# Designing an antibody Fv against type-4 uracil-DNA glycosylase

The target is type-4 uracil-DNA glycosylase, a repair enzyme that removes uracil from DNA. The site considered here is a patch of helices and loops with many polar and positively charged side chains.

Target sequence: MPSLLLPGLKECQRCHLYQGATQVVPGDGTVLSSIVFVGEGPGREEDEQGKPFVGRAGQLLNKILADIGVQRQRIYITNTVKCRPPNNRTPFPKELEACSYWLDKELNLIRPKVVVALGSTAFSYFGGRNITRCRGQQIRIKDFILIPTFHPAYLLRNRRSAIYYKVVADILRAFKIIGDVAYDC

Starting Fv: VH: QVQLQQSGPGLVKPSQTLSLTCGISGDSISSTDVMWNWLRQSPSRGLEWLGRTYYSKTWFNDYAVSMKSRITINPDTSRNQFSLQLNSVTPEDTAVYYCARMTDDYSEDGPTGFDVWGRGTLVTVSS VL: QSVLTQPPSASGTPGQRVTISCSGSSSNIGDHFVNWYQQVPGKPPKLLIYYDDERPSGVSDRFSGSKSGTSASLAISGLQSEDEADYYCEAFDSSLGYGVFGGGTKLTVL

The predicted pose of the binder on its target:
Amino acid sequence: MPSLLLPGLKECQRCHLYQGATQVVPGDGTVLSSIVFVGEGPGREEDEQGKPFVGRAGQLLNKILADIGVQRQRIYITNTVKCRPPNNRTPFPKELEACSYWLDKELNLIRPKVVVALGSTAFSYFGGRNITRCRGQQIRIKDFILIPTFHPAYLLRNRRSAIYYKVVADILRAFKIIGDVAYDC
Amino acid sequence: QVQLQQSGPGLVKPSQTLSLTCGISGDSISSTDVMWNWLRQSPSRGLEWLGRTYYSKTWFNDYAVSMKSRITINPDTSRNQFSLQLNSVTPEDTAVYYCARMTDDYSEDGPTGFDVWGRGTLVTVSS
Amino acid sequence: QSVLTQPPSASGTPGQRVTISCSGSSSNIGDHFVNWYQQVPGKPPKLLIYYDDERPSGVSDRFSGSKSGTSASLAISGLQSEDEADYYCEAFDSSLGYGVFGGGTKLTVL
Repeated sequence: MPSLLLPGLKECQRCHLYQGATQVVPGDGTVLSSIVFVGEGPGREEDEQGKPFVGRAGQLLNKILADIGVQRQRIYITNTVKCRPPNNRTPFPKELEACSYWLDKELNLIRPKVVVALGSTAFSYFGGRNITRCRGQQIRIKDFILIPTFHPAYLLRNRRSAIYYKVVADILRAFKIIGDVAYDC
Repeated sequence: QVQLQQSGPGLVKPSQTLSLTCGISGDSISSTDVMWNWLRQSPSRGLEWLGRTYYSKTWFNDYAVSMKSRITINPDTSRNQFSLQLNSVTPEDTAVYYCARMTDDYSEDGPTGFDVWGRGTLVTVSS
Repeated sequence: QSVLTQPPSASGTPGQRVTISCSGSSSNIGDHFVNWYQQVPGKPPKLLIYYDDERPSGVSDRFSGSKSGTSASLAISGLQSEDEADYYCEAFDSSLGYGVFGGGTKLTVL
């Protein structure tokens, strides 16, 4: 559990989100990972279980990883906010800014080679806008390459198969950069 | 089936407080899956979101930036209803006022949109 | 001024296909889902499309939504006289922190 490496996270009150959340949801995975996935924030299932990406969107992400031959345990997964926004609302800018303290610490500790931003909220942490135009790009950030793509929740709501394959291609590209891909062809 | 029943006076004098109530049947105001909203519609401004109230372990309120100095939205769990109070009204506040349910915010994790609406209350601000 | 821009009117003949546009910016349509509402005169708005292109139960498949960049479109195929109504687009705006609406499009069936 990376919570031992982020002192104070479990007791965090840096913004209002803790007031409506069941618990803090830390990032999950090994701090030795070369690739970090960043989502928006915990949903209902994540809030209840204390683990990121365990609801329907997380299960779809697991399917994508399985389809490209990657075990989820080989990555680190986290969110821009660590507490469920009340009633799943989009985090407010002040909440994102306050909670960015923890994401900064995770990225400095892990020092990944590639970061995958899942959705517009995660992309905005890195200063990005217009996820539809920018998805799939390789954006060089100081110490890593950023690849924005759609959040898996978008795939649950948008049934066009072409968008699914675009997201798969974006994620596959991230693994090709770090050379940690088991080809399933 | 969820229904919203609006009530309140249709005429308010300038500088007074507009006060409306929205009753909920078929759902609970305390549901952690929904948010309860007030909107209004006028020919000059179209549809405007005014604010909302919602419950997740405690009560939360959000208000439109233009309204936040004058608006209060209160839940009443015992009556399963929520209210709108808009202070210091002017003729510019003349509109049809709606209450509406939203099942999720614009979050990436769930459905969004105002899926249930009250029938509307025309409020005229005139002396 | 509405944040999202719609044409004030549109028209079509029965059986035809009509599209209604909605133009926004990267802070709203570009990054967030678009919802569409139908409003028959004298009635409240009714949710017609959510998540860019999904239909609630009971909405005809003649209605479809699409999005490209910072613009969205509502398409109505097989136009019928009962489609005569006002149509509004709506999207979350990250700079404001809440949803914004288009000015509405009055659809006339000729």

All structures and outcomes come from computer prediction, and none is measured. H: and L: mark the binder's heavy and light chains, each numbered sequentially, and residues without a prefix belong to the target. Each design is compared with the working design, the best one so far. Initially that is the starting Fv, which has no reliable placement on the target and so no contacts to describe.

## Loops of both chains

Q: True or false: H:T58L in CDR-H2 with H:D105N in CDR-H3 is predicted to favor binding.

A: False; the pair is predicted to disfavor it. Adding a hydrophobic side chain and removing a charge leaves the Fv without a dependable pose, so no contact explains the decline.

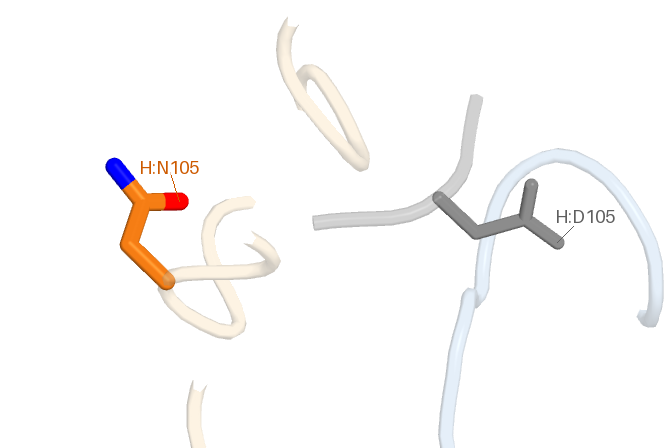
H:D105N, with no target residue near enough to draw; in the close-ups, old side chains are gray, new ones orange and target residues blue. These views use one predicted model apiece and draw its polar contacts as dashes; some don't hold up in repeat predictions, and the text doesn't count them.

Q: Does a design with H:T32S in CDR-H1, L:D53E in CDR-L2 and L:S94A in CDR-L3 gain or lose predicted affinity?

A: It loses predicted affinity. These conservative mutations leave the placement uncertain, and their effects cannot be separated.

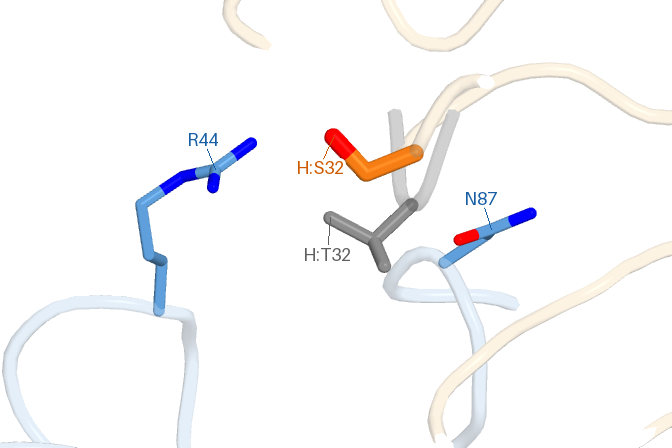
H:T32S with target R44 and N87.

Q: Would you call H:Y55F and H:K57R in CDR-H2, together with H:Y106W in CDR-H3, a gain or a loss?

A: Seemingly a loss in modelled binding. Each side chain keeps its aromatic or basic character, and there is still no trustworthy interface to interpret.

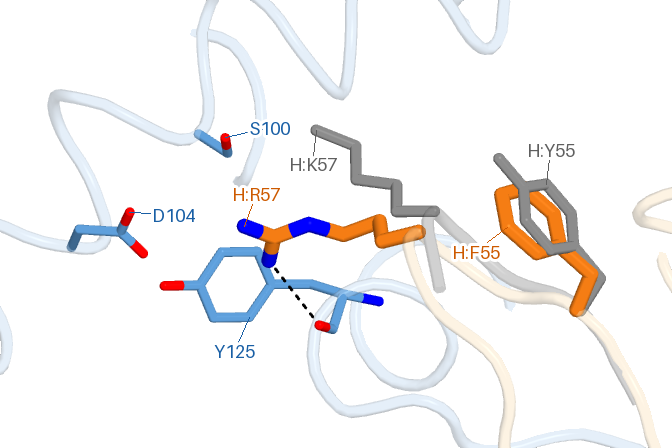
H:K57R and H:Y55F with target S100, D104 and Y125, the old binder overlaid on the new pose.

Q: True or false: H:K57L and H:F60R in CDR-H2, with H:S107T in CDR-H3, change predicted binding very little.

A: False; predicted binding deteriorates. Moving a positive charge along CDR-H2 and enlarging the serine yields no settled pose, and the starting Fv remains the working design.

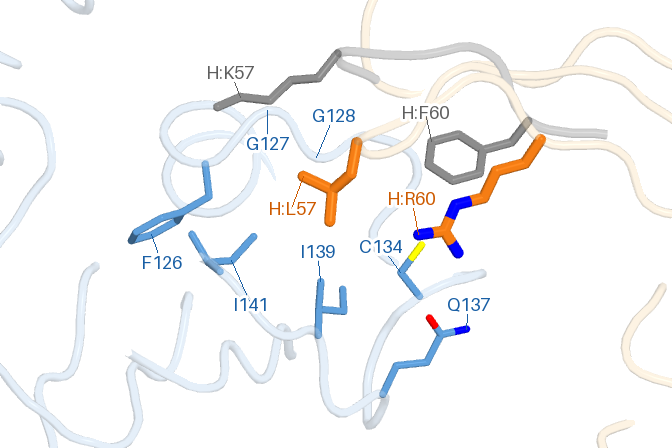
H:K57L and H:F60R near target F126, Q137, I139 and I141, the old binder overlaid on the new pose.

## CDR-H3 and CDR-L1

Q: True or false: H:D104E and H:E108P in CDR-H3, with L:S26G in CDR-L1, are predicted to favor binding.

A: True, by a large margin, and this becomes the working design. The Fv now has a definite pose. H:E104 rests against N87 and N88, H:P108 lies on E40, H151 and A153, and L:G26 hydrogen-bonds to N130, backbone to backbone.

Proline may stiffen CDR-H3 while removing a negative charge that would sit badly beside E40. Glycine may let CDR-L1 bend toward the target's backbone. The mutations arrive together, so none can take the credit alone.

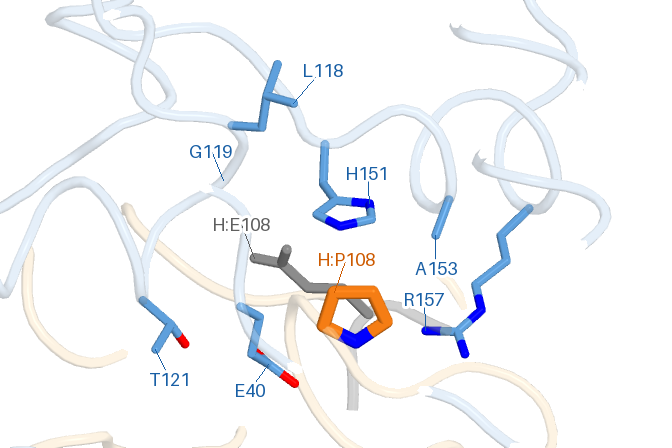
H:E108P with target residues including E40, H151, A153 and R157.

Q: H:S107 in CDR-H3 only brushes E40, N88, T90 and R157. Does H:S107D gain or lose predicted affinity?

A: It loses a great deal of predicted affinity, and the pose becomes unreliable. An acid might seem suited to R157, but E40 is also close. Charge repulsion, or the cost of burying a carboxylate, may explain why a light contact is so sensitive.

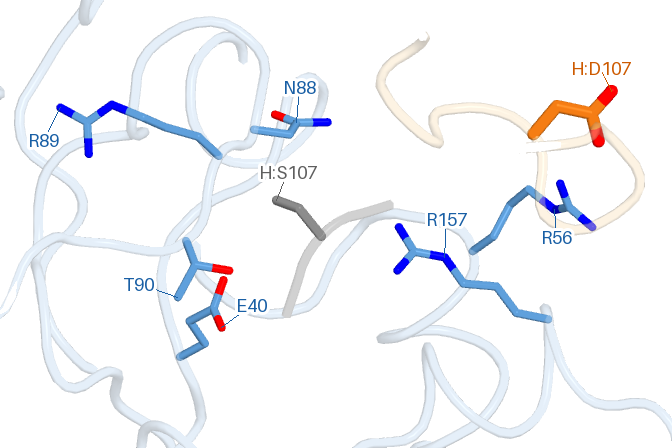
H:S107D with target E40, R56, N88, R89, T90 and R157, overlaid on the earlier pose.

Q: The backbone of H:Y106 hydrogen-bonds to R157. L:D31 lies against S120 and R129, bonding to S120 through its backbone and to the backbones of N130 and I131 through its side chain. Is H:Y106S with L:D31W a gain or a loss?

A: Seemingly a large loss in computed binding, with no credible pose left. Tryptophan is bulky and cannot accept hydrogen bonds as aspartate does, which makes L:D31W a plausible cause. Losing the tyrosine ring could matter too.

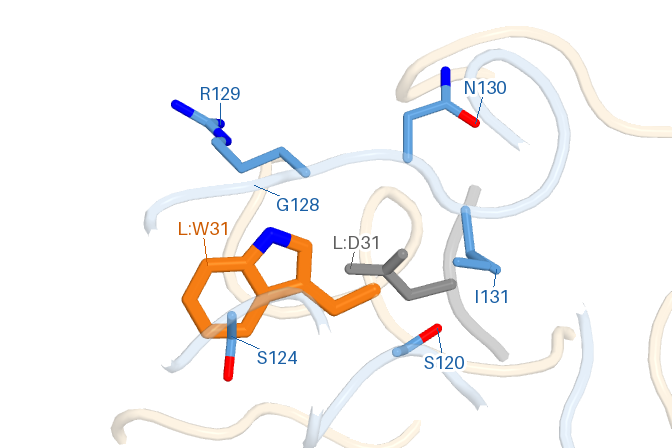
L:D31W with target S120, S124, G128, R129, N130 and I131.

## The light-chain loops

Q: L:F92 in CDR-L3 sits against T90. True or false: L:F92L changes predicted binding very little.

A: False; predicted binding improves, and the mutation is kept. Leucine still meets T90, while H:M35 loses contact with N87 and H:P108 with E40 and H151. The contacts do not explain the gain, though a smaller side chain may let the neighboring loops settle more comfortably.

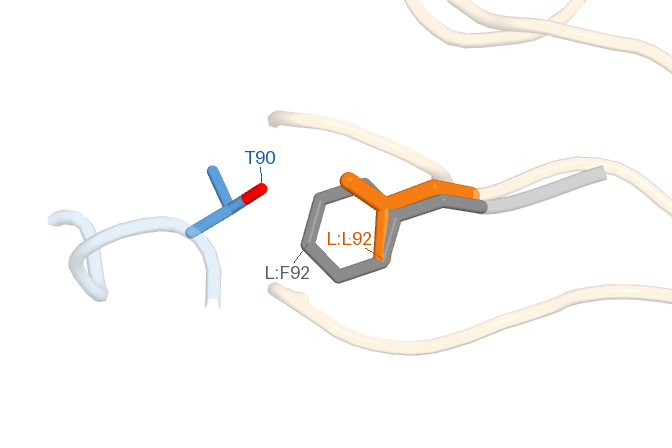
L:F92L with target T90.

Q: L:F33 in CDR-L1 lies on Y154 and R157, and L:E54 in CDR-L2 grazes R157 and R159. True or false: L:F33P with L:E54Q is predicted to favor binding.

A: True, and both mutations join the working design. L:P33 makes no lasting contact, and L:Q54 only skims R157 and N158. Elsewhere, L:Y51 now packs against Y154, and the backbones of H:Y55 and H:S107 hydrogen-bond to N87 and R157, respectively. Removing the phenyl ring may make room for this rearrangement, but neither mutation is tested alone.

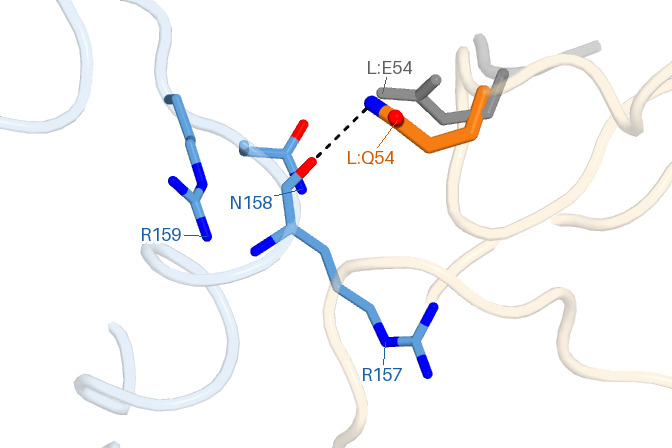
L:E54Q with target R157, N158 and R159.

Q: L:L92 rests on T90. Does L:L92Y gain or lose predicted affinity?

A: It loses predicted affinity. Tyrosine touches T90 as well and finds no further partner. Since leucine also outperforms phenylalanine, this spot seems to suit a medium aliphatic side chain better than an aromatic ring.

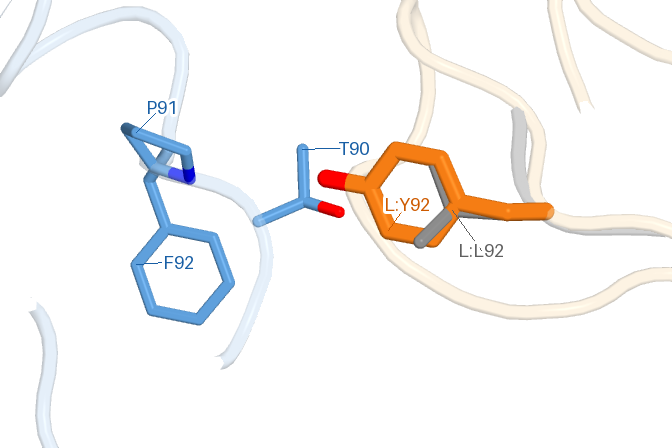
L:L92Y with target T90, P91 and F92.

## CDR-H2, CDR-L2 and other loops

Q: H:S56 hydrogen-bonds to the backbone of G20 and touches P86. H:F60 covers Q19, G20 and P86, while L:Q54 skims R157 and N158. Would you call H:S56A, H:F60W and L:Q54N together a gain or a loss?

A: Seemingly a gain in modelled binding, and all three are carried forward. H:A56 gives up the hydrogen bond but stays on P86. H:W60 spans H16, Q19 and P86, and L:N54 hydrogen-bonds to the backbone of R157. H:D33 also gains a salt bridge with R84, while H:T32 loses a backbone bond to N87.

The broader indole may cover its patch better, and the shorter amide may be better placed for the target's backbone. Their separate contributions are unknown.

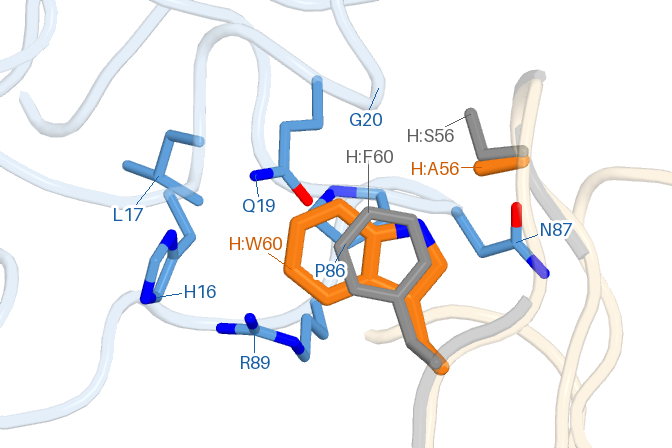
H:F60W and H:S56A with target H16, L17, Q19, G20, P86, N87 and R89.

Q: H:D105 barely reaches T90, L:D31 engages S120, R129, N130 and I131, and L:N54 bonds to the backbone of R157. True or false: H:D105N, L:D31N and L:N54S together change predicted binding very little.

A: False; predicted binding deteriorates. H:N105 only brushes N88 and R157. L:N31 keeps its hydrogen bonds but no longer packs against R129, and L:S54 loses the bond to R157. Neutralizing an acid beside an arginine and shortening a hydrogen-bonding side chain are both plausible costs.

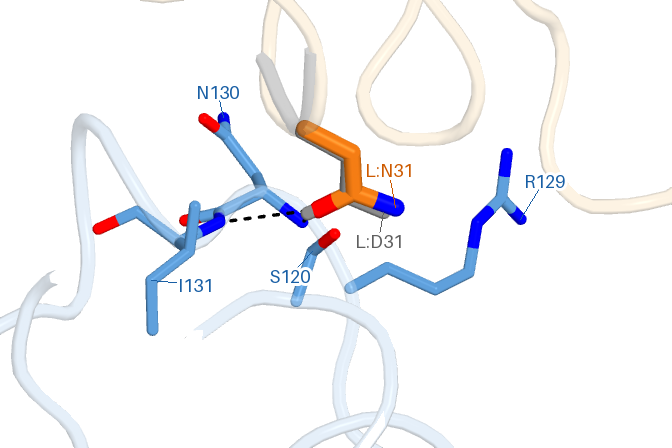
L:D31N with target S120, R129, N130 and I131.

## Around the heavy-chain loops

Q: H:D105 makes only a faint contact with T90. True or false: H:D105H is predicted to favor binding.

A: False; predicted binding is essentially unaffected, and the working design keeps its aspartate. Histidine grazes E40, N88 and T90 without engaging them firmly, which suggests that this position needs no negative charge.

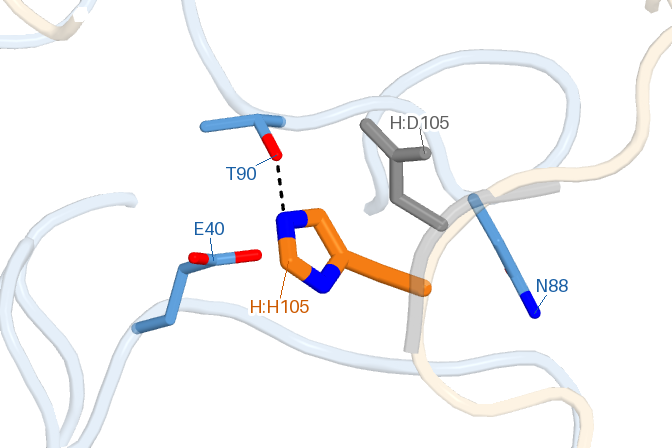
H:D105H with target E40, N88 and T90.

Q: H:D33 forms salt bridges with R44 and R84, H:D105 grazes T90, and H:Y106 lightly touches E40 and A153. Does the combination of H:D33V, H:D105I and H:Y106R gain or lose predicted affinity?

A: It loses predicted affinity heavily, and its placement becomes uncertain. Valine cannot form salt bridges, and the mutations together remove acids and add a base opposite an arginine-rich surface. Poorer charge matching is a likely reason, though no single mutation can be blamed.

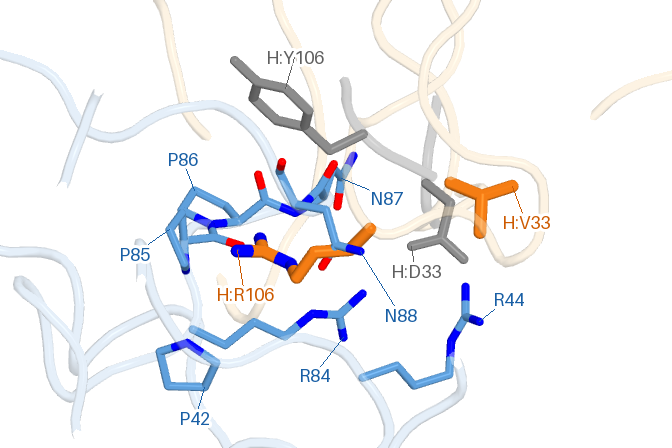
H:Y106R and H:D33V near target R44, R84, P86, N87 and N88, overlaid on the earlier pose.

Q: H:Y54 in CDR-H2 packs against P86, N87 and R89, and hydrogen-bonds to R89. Is H:Y54D a gain or a loss?

A: Seemingly a large loss in computed binding. This mutation alone leaves no dependable pose. Aspartate could in principle pair with R89, but it probably cannot replace the reach and flat packing surface of tyrosine.

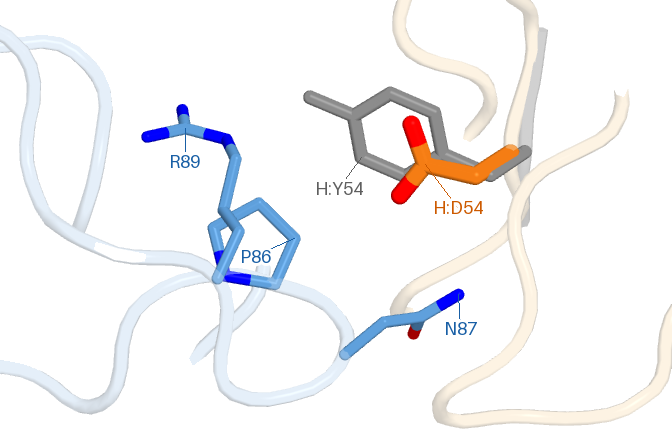
H:Y54D with target P86, N87 and R89, overlaid on the earlier pose.

Q: H:Y55 brushes N87, H:D105 brushes T90, and L:D53 hydrogen-bonds to N158. True or false: H:Y55S, H:D105G and L:D53N together change predicted binding very little.

A: True, and the working design stays as it is. H:S55 still brushes N87, H:G105 skims N88 and R157, and L:N53 lightly touches N158 and R160. The hydrogen bond to N158 and the salt bridge from H:D33 to R84 both disappear. They may be dispensable, or the mutations may offset one another.

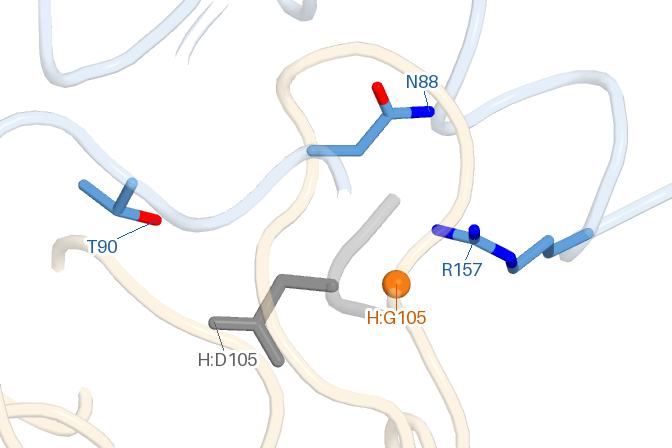
H:D105G with target N88, T90 and R157.

Q: H:Y54 engages P86, N87 and R89, H:P108 now lies on R56 and L156, and L:L92 meets T90. True or false: H:Y54M, H:P108Q and L:L92H together are predicted to favor binding.

A: False; they are predicted to disfavor it strongly. The pose shifts, and none of the new side chains holds a stable contact. The H:D33 salt bridge to R84 and the H:S107 backbone bond to R157 are lost too. Replacing several packing residues at once probably unseats the Fv, although their shares cannot be separated.

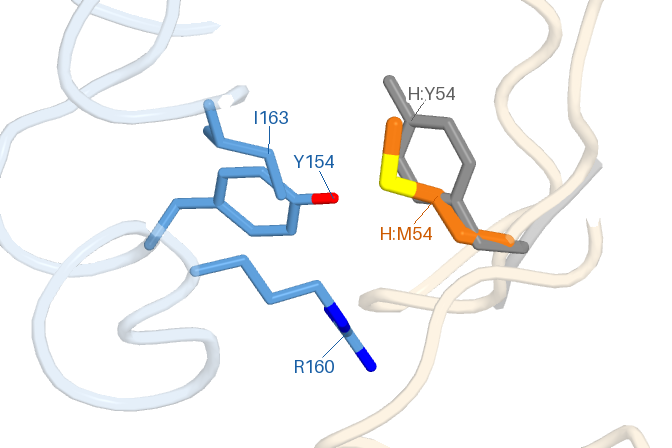
H:Y54M near target Y154, R160 and I163, the old binder overlaid on the new pose.

## What the target wants

The best design overall carries H:S56A, H:F60W, H:D104E, H:E108P, L:S26G, L:F33P, L:E54N and L:F92L. Its predicted binding is far better than that of the starting Fv, and its interface is modelled with confidence.

Final Fv: VH: QVQLQQSGPGLVKPSQTLSLTCGISGDSISSTDVMWNWLRQSPSRGLEWLGRTYYAKTWWNDYAVSMKSRITINPDTSRNQFSLQLNSVTPEDTAVYYCARMTEDYSPDGPTGFDVWGRGTLVTVSS VL: QSVLTQPPSASGTPGQRVTISCSGSGSNIGDHPVNWYQQVPGKPPKLLIYYDDNRPSGVSDRFSGSKSGTSASLAISGLQSEDEADYYCEALDSSLGYGVFGGGTKLTVL

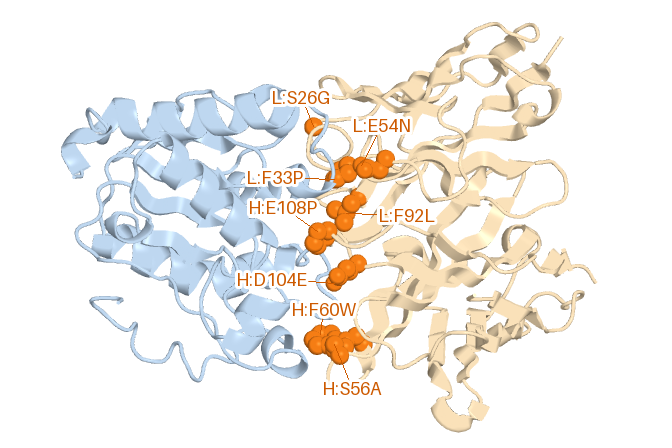
The whole final complex, with the target pale blue, the binder pale orange and side chains that differ from the start as orange spheres.

The predictions favor a mix of packing and hydrogen bonding along the target loop from P86 to T90. Single mutations support tyrosine at H:54 against P86, N87 and R89, and leucine over an aromatic ring at L:92 against T90. They also favor a small, neutral serine over aspartate at H:107, whose backbone bonds to R157.

Other preferences rest on combined mutations and are less certain. On the heavy chain, they are H:A56 and H:W60 around P86, H:E104 bonding to N88, and H:P108 against R56 and L156. On the light chain, L:G26 and L:D31 meet the backbone around N130, L:P33 may leave room for L:Y51 on Y154, and L:N54 reaches the backbone of R157.

Acids appear useful where they meet arginines directly, as H:D33 does with R44 and R84, and as the untested H:D109 does with R56. H:105 tolerates varied side chains, and H:55 and L:53 may as well. The predictions argue against aspartate at H:54 or H:107, and more tentatively against bulk at L:31 or stripping several acids from the face that meets these arginines.